# Side-chain replacements in a minibinder against an Achromobacter phage tail assembly protein

Target, a phage tail assembly protein from Achromobacter (possibly one domain of it): MSAKTITGKLSFGVEFDGQDHVEFELRLFTAGDNIAALMEVGPENGMRLSCAMLARALMRLGDIPKDALTYAFLAENLVDDDFDVLMLAQSELKKKLRLSSASSPTIGKPSPSLESTATASDVSGA

Starting binder, a 66-residue minibinder: NNLSPSERRKLKRIYSRAYDLLVDAYDDLKDALESAGGAEADLIRKSIEALAEAIRNNEAMQAALD

A model of the two together, with the target as the first chain:
């Protein structure tokens, strides 16, 4: 179950079954997605790898069936500008979630933030 | 270099964004390795090495487009 996604529109879109599709929904890559993309396309070309990762993170592109949203399909059908749009969307979603995390309120008395030298303990309370 | 200046700038931009994604993926795999063991950890280590190679190749391509 994905916690957060970003939606947007491709600049040119992708034709599928005689229809143009521009609206997308994208989630963050997971470690599993990275590993699966590497297994699918190998490590030799970072652009190909990025495309394979995007294919796995793409939750929706218009009305195209999800099982058709493969690396091969995207590699053949996304123009460069739209590949760029999806890469930007991934970065924006990561930034948005980091900012959401940074705005967590402190409940109780307000405290001066002079003690940010608190040690990074061996407790992985991340 | 058979690309026009505008095509070279566009390609450089796209490679730069792919670079950022690959670096993020590299960091995510390093995090995943911290909680992995056995065969899963071995696969993640191999994936990290492969990703580092892809990142270096991307850096070289960007430099060539300058």

The site was a largely helical surface of the target. Its nonpolar residues, including Ile35, Leu38, Met47, Met53 and Met87, were bordered by the charged Asp81, Asp84 and Lys94 and by a loop bearing Pro43 and Glu44. The starting binder lay against it mainly through helix 1, with a smaller contribution from helix 2.

All structures and outcomes described here are model predictions, and none was tested experimentally. Each design was made from, and compared with, the best design up to that point, termed the parent.

## 1. A54Q

Per the model, A54Q probably impaired recognition of the target. Ala54, on binder helix 2, had only grazed the target's Pro43 and Gly46, and the glutamine design could not be placed with confidence. A longer polar side chain may have lacked room so close to the target backbone. The parent was retained.

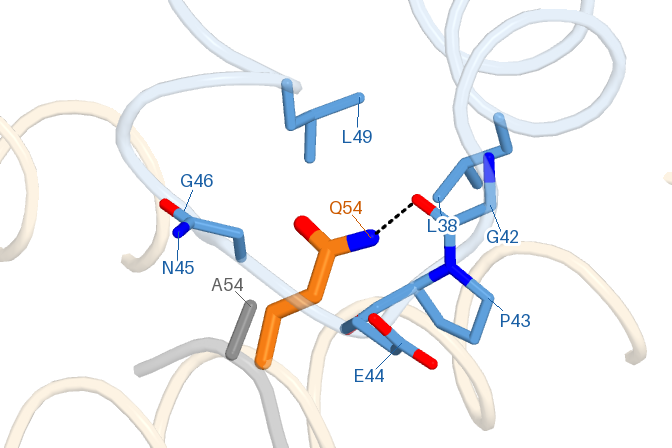
A54Q near target Pro43, Glu44 and Gly46, with the old side chain in gray, the new one in orange and target residues in blue. Dashes in these pictures mark polar contacts in a single prediction; the discussion ignores those that don't recur across predictions.

## 2. A25N

Carrying A25N, the binder was predicted to bind worse than the parent. Ala25, on binder helix 1, had rested against target Met53 while its backbone formed a hydrogen bond with target Asn34. No reliable pose emerged with asparagine, whose larger, polar side chain plausibly suited this close, partly nonpolar contact poorly. The replacement was dropped.

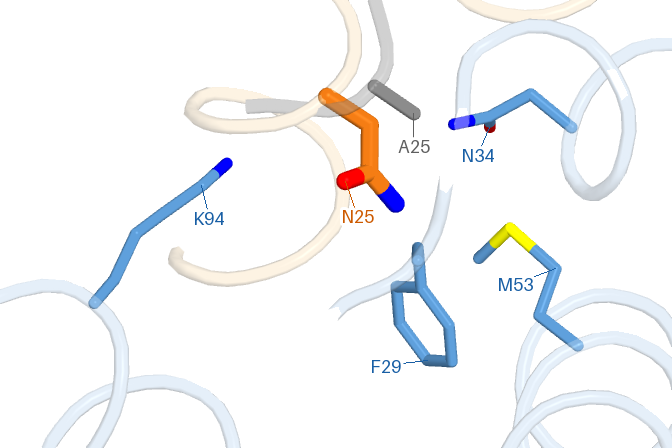
A25N beside target Phe29, Asn34 and Met53.

## 3. L43Y

The L43Y variant's modelled engagement with the target likely faded. Leu43, on binder helix 2, had made an aliphatic contact with target Ile35. The tyrosine design had no well-defined binding mode, perhaps because a broad, rigid ring could not reproduce the fit of leucine. Leu43 was kept.

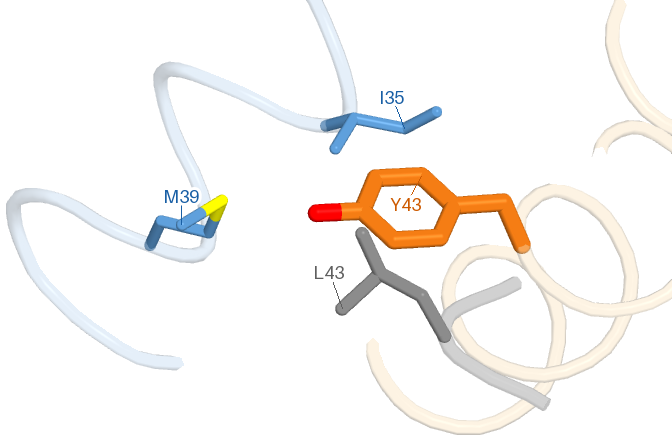
L43Y with target Ile35 and Met39.

## 4. R17L

R17L may have rendered the binder less potent than the parent at binding the target, according to the prediction. Arg17, on binder helix 1, had lain along target Asp84, Met87 and Leu88 and formed a salt bridge with Asp84. Leucine preserved nonpolar character but offered neither the reach nor the charge, a possible reason why its complex was left uncertain. The parent stood.

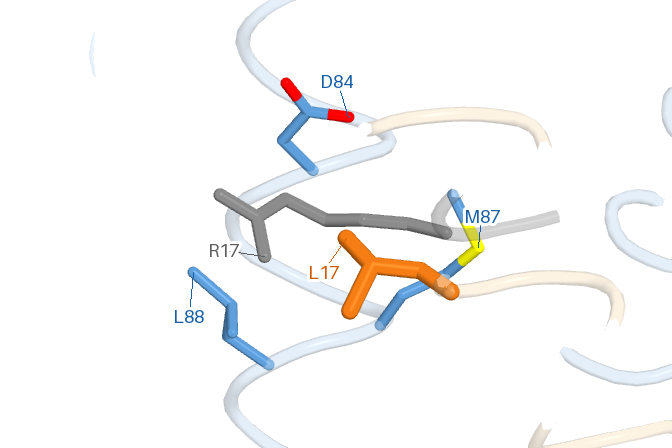
R17L opposite target Asp84, Met87 and Leu88.

## 5. A50I

With A50I, the binder likely ranked below the parent in predicted binding. The methyl group of Ala50, on binder helix 2, had nestled against target Leu38 and Pro43. Isoleucine gave no dependable pose, suggesting that its branched bulk was hard to accommodate even among nonpolar neighbors. It was not carried forward.

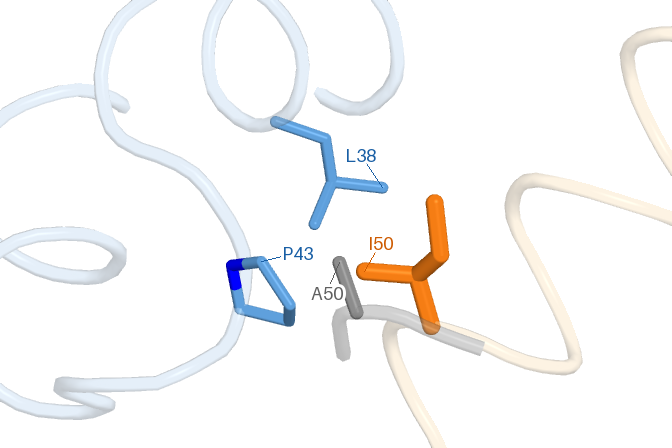
A50I next to target Leu38 and Pro43.

## 6. A18V/L29P

Per the model, A18V/L29P probably weakened recognition of the target. On binder helix 1, Ala18 had been in marginal contact with target Met47, Ser50 and Met87, while Leu29 had leaned on target Ala31 and Ile35. The double variant could not be positioned reliably. Proline lacks a backbone amide hydrogen and may have distorted the helix, but its effect could not be separated from that of valine. Both were discarded.

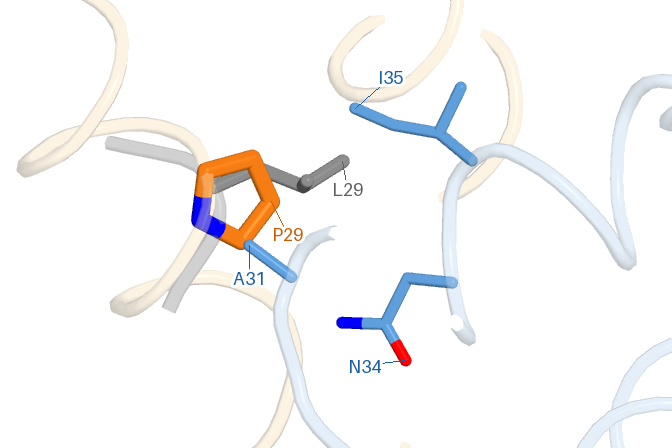
L29P, superimposed on the parent's pose, with target Ala31, Asn34 and Ile35.

## 7. D28F

Carrying D28F, the binder was expected to bind less well than the parent. Asp28, on binder helix 1, had formed a salt bridge with target Lys94. Phenylalanine cannot supply that charge pairing, which may explain why the model settled on no clear arrangement. Asp28 remained.

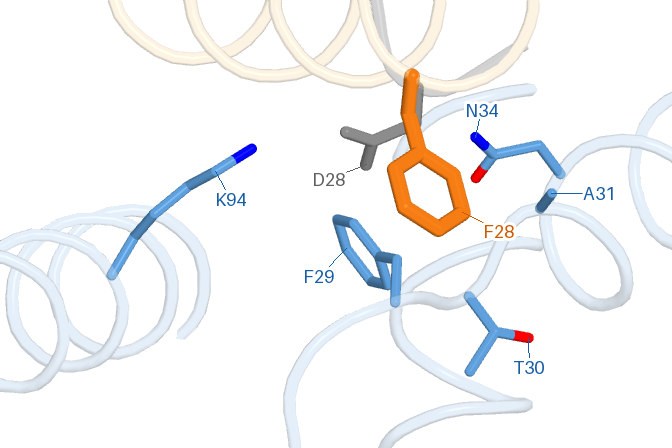
D28F, superimposed on the parent's pose, near target Phe29, Asn34 and Lys94.

## 8. A25S

The A25S variant's predicted engagement with the target likely diminished. Serine is only slightly larger than binder Ala25, yet, like asparagine, it yielded no trustworthy pose. Both replacements put a polar group where a methyl had met target Met53, so polarity may have mattered as well as size. The parent was unchanged.

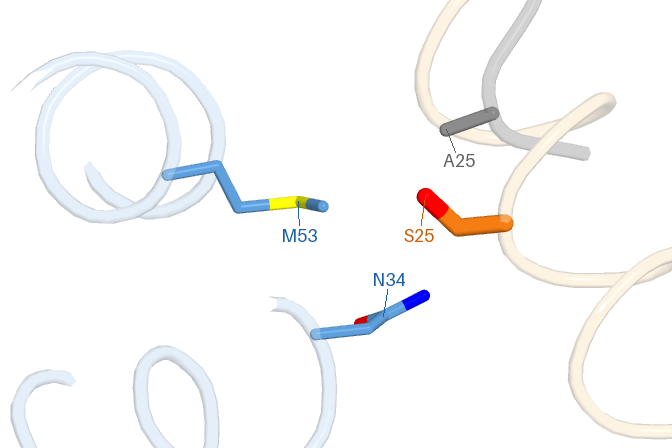
A25S beside target Asn34 and Met53.

## 9. L43F

In the model, L43F may have made the binder less potent at binding the target than its parent. The contact between binder Leu43 and target Ile35 again gave way to an unresolved complex. Because phenylalanine lacks the hydroxyl of tyrosine, the shared aromatic ring was the more plausible difficulty. Leucine was again retained.

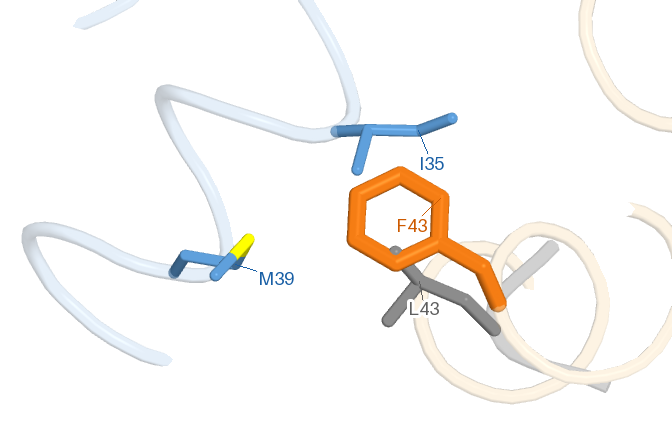
L43F, superimposed on the parent's pose, with target Ile35 and Met39.

## 10. I14L/A18N

With I14L/A18N, the binder likely ranked far above the parent in predicted binding. On binder helix 1, Ile14 had contacted target Met47, Asp80, Phe83, Asp84 and Met87; Leu14 kept Met47, Asp80 and Asp84. Whereas binder Ala18 had scarcely reached the target, Asn18 fitted against Met47 and Met87 and formed hydrogen bonds with Ser50 and the backbone of Gly46.

A short amide can both fill a gap and satisfy polar groups within it, which offered a reasonable explanation. Neither replacement was examined alone, however, so the gain belonged to the pair. This design became the parent.

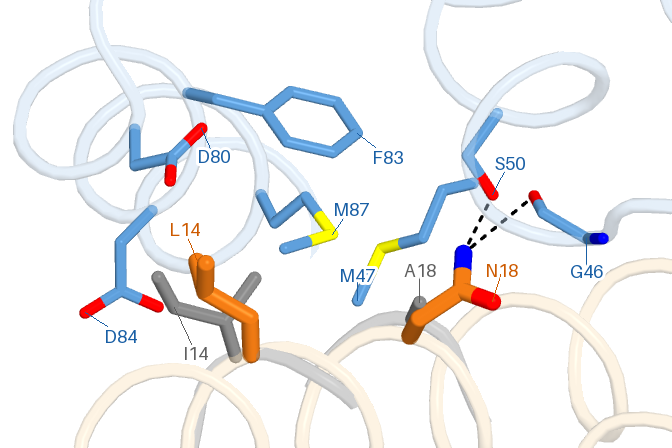
I14L/A18N among target Gly46, Met47, Ser50, Asp80, Asp84 and Met87.

## 11. R17A/D28Q

Per the model, R17A/D28Q probably impaired recognition of the target severely. The replacements removed the charges through which binder Arg17 and Asp28 had paired with target Asp84 and Lys94, and alanine also lacked the length to lie along target Met87 and Leu88. No credible pose was obtained. The result agreed with R17L and D28F, although the share of each replacement was unknown. Neither was kept.

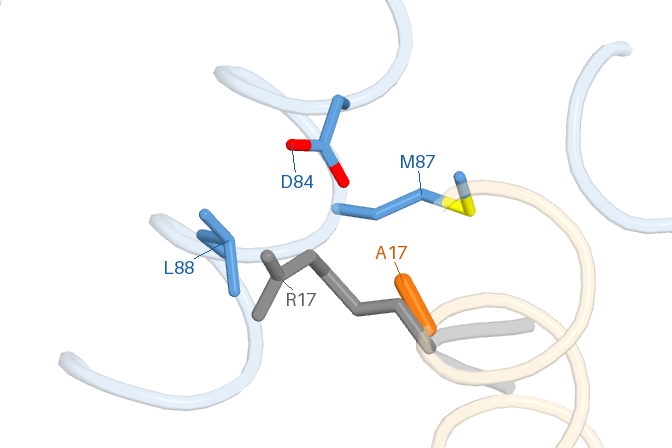
R17A opposite target Asp84, Met87 and Leu88.

## 12. L21S

Carrying L21S, the binder was computed to bind worse than the parent. Leu21, on binder helix 1, had sat against target Phe29, Met87 and Gln90. In a shifted pose, Ser21 instead touched target Gly46 and formed a hydrogen bond with target Ser50. Binder Arg17 gained contact with target Met47 and a salt bridge with target Asp80. Meanwhile, binder Lys10 lost its salt bridge with target Asp81, and binder Leu14 parted from target Asp80 and Asp84.

The new polar interactions apparently did not make up for the lost packing and charge pair. The parent was retained.

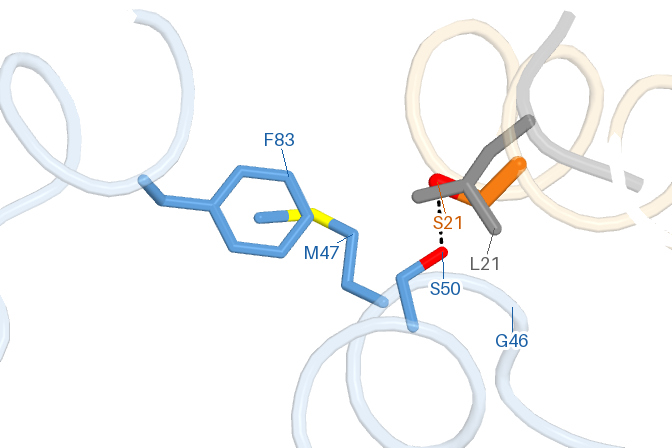
L21S with target Gly46, Met47, Ser50 and Phe83, the parent superimposed on the new pose.

## 13. E53I

The E53I variant's modelled engagement with the target likely intensified. Glu53, on binder helix 2, had contacted target Pro43 but held its negative charge close to target Glu44. Isoleucine kept the proline contact without that charge, so relief of repulsion was a plausible cause. Binder Ala54 also gained a hydrogen bond between its backbone and that of target Pro43, while binder Leu22 lost contact with target Leu49. E53I was carried into the new parent.

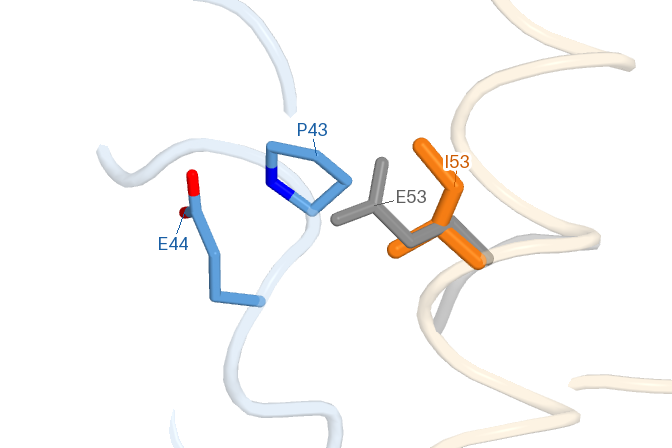
E53I next to target Pro43 and Glu44.

## 14. L51Y

L51Y may have rendered the binder more potent than the parent at binding the target, as modelled. Leu51, on binder helix 2, had only brushed target Asn34, Leu38 and Leu49. Tyr51 made full contact with these residues and with target Met53, and formed a hydrogen bond with the backbone of target Asn34. The pose shifted, bringing binder Asn18 against target Gly46, binder Ala25 against target Asn34, and binder Leu22 back to target Leu49.

In contrast to binder position 43, this position seemed to offer unfilled space for a ring and a partner for its hydroxyl. The design became the parent.

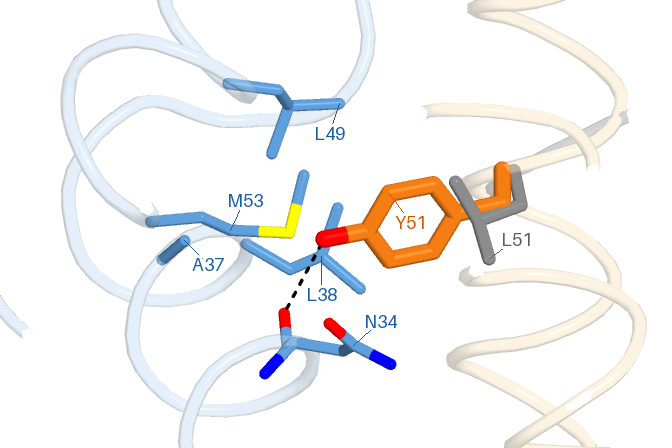
L51Y with target Asn34, Leu38, Leu49 and Met53, the parent superimposed on the new pose.

## 15. E59G

With E59G, the binder likely ranked alongside the parent in predicted binding. Neither glutamate nor glycine at this position on binder helix 2 made lasting contact with the target. Glycine tends to destabilize helices, but no such cost was evident in the comparison. Glu59 was left in place.

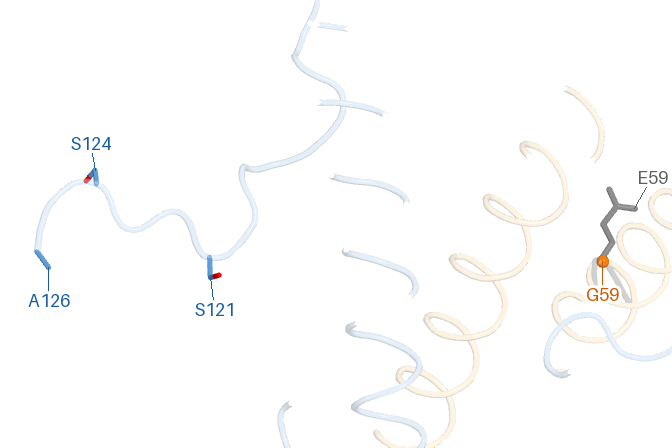
E59G with target Ser121, Ser124 and Ala126.

## 16. E59A

Per the model, E59A probably left recognition of the target intact. Alanine, like the binder's original Glu59, had no persistent target partner. The similar results with helix-favoring alanine and flexible glycine suggested that this side chain contributed little to the interface. The parent was kept.

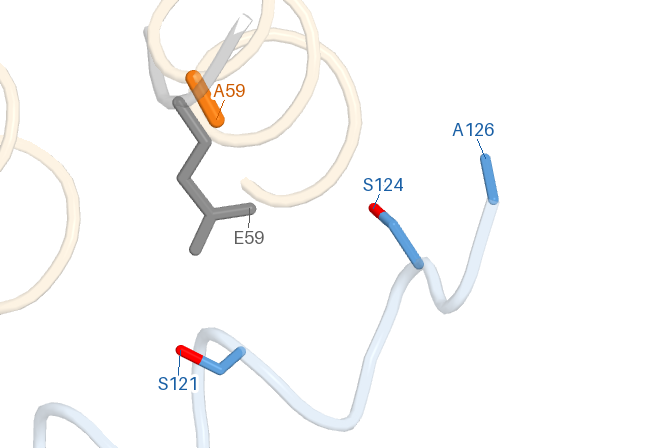
E59A with target Ser121, Ser124 and Ala126.

## The best design and the preferences of the target

The best design was design 14, which combined I14L/A18N/L51Y/E53I. It was predicted to bind far better than the starting binder, and its interface was modelled with confidence.

Final binder: NNLSPSERRKLKRLYSRNYDLLVDAYDDLKDALESAGGAEADLIRKSIEAYAIAIRNNEAMQAALD

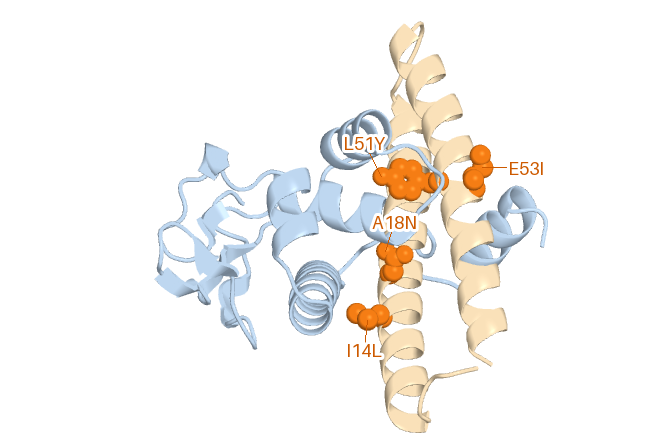
The whole final complex, with the target in pale blue, the binder in pale orange and side chains that differ from the start as orange spheres.

On binder helix 1, the predictions favored a nonpolar center flanked by complementary charges. Leu21 covered target Phe29 and Met87, and the small Ala25 fitted against target Met53. Arg17 and Asp28 paired with target Asp84 and Lys94, and every design that replaced either fared worse. Leu14 and Asn18 were favored together, with the amide bonding to target Ser50 and the nearby backbone. Binder Lys10, Tyr15, Leu22, Asp24 and Leu29 also contacted the target, but were never varied alone.

On binder helix 2, the predictions favored aliphatic Leu43 against target Ile35 and alanine at binder positions 50 and 54, close to target Pro43. They also favored tyrosine at binder position 51, able to fill space and bond to the backbone of target Asn34, and uncharged isoleucine at binder position 53, near target Glu44. Binder position 59 tolerated both replacements tried.

The changes to avoid, by these predictions, were loss of the charges at binder positions 17 and 28, polar side chains at 21 and 25, aromatic rings at 43, added bulk at 50 and 54, and a negative charge at 53. Proline at binder position 29 remained suspect, although its effect was not isolated.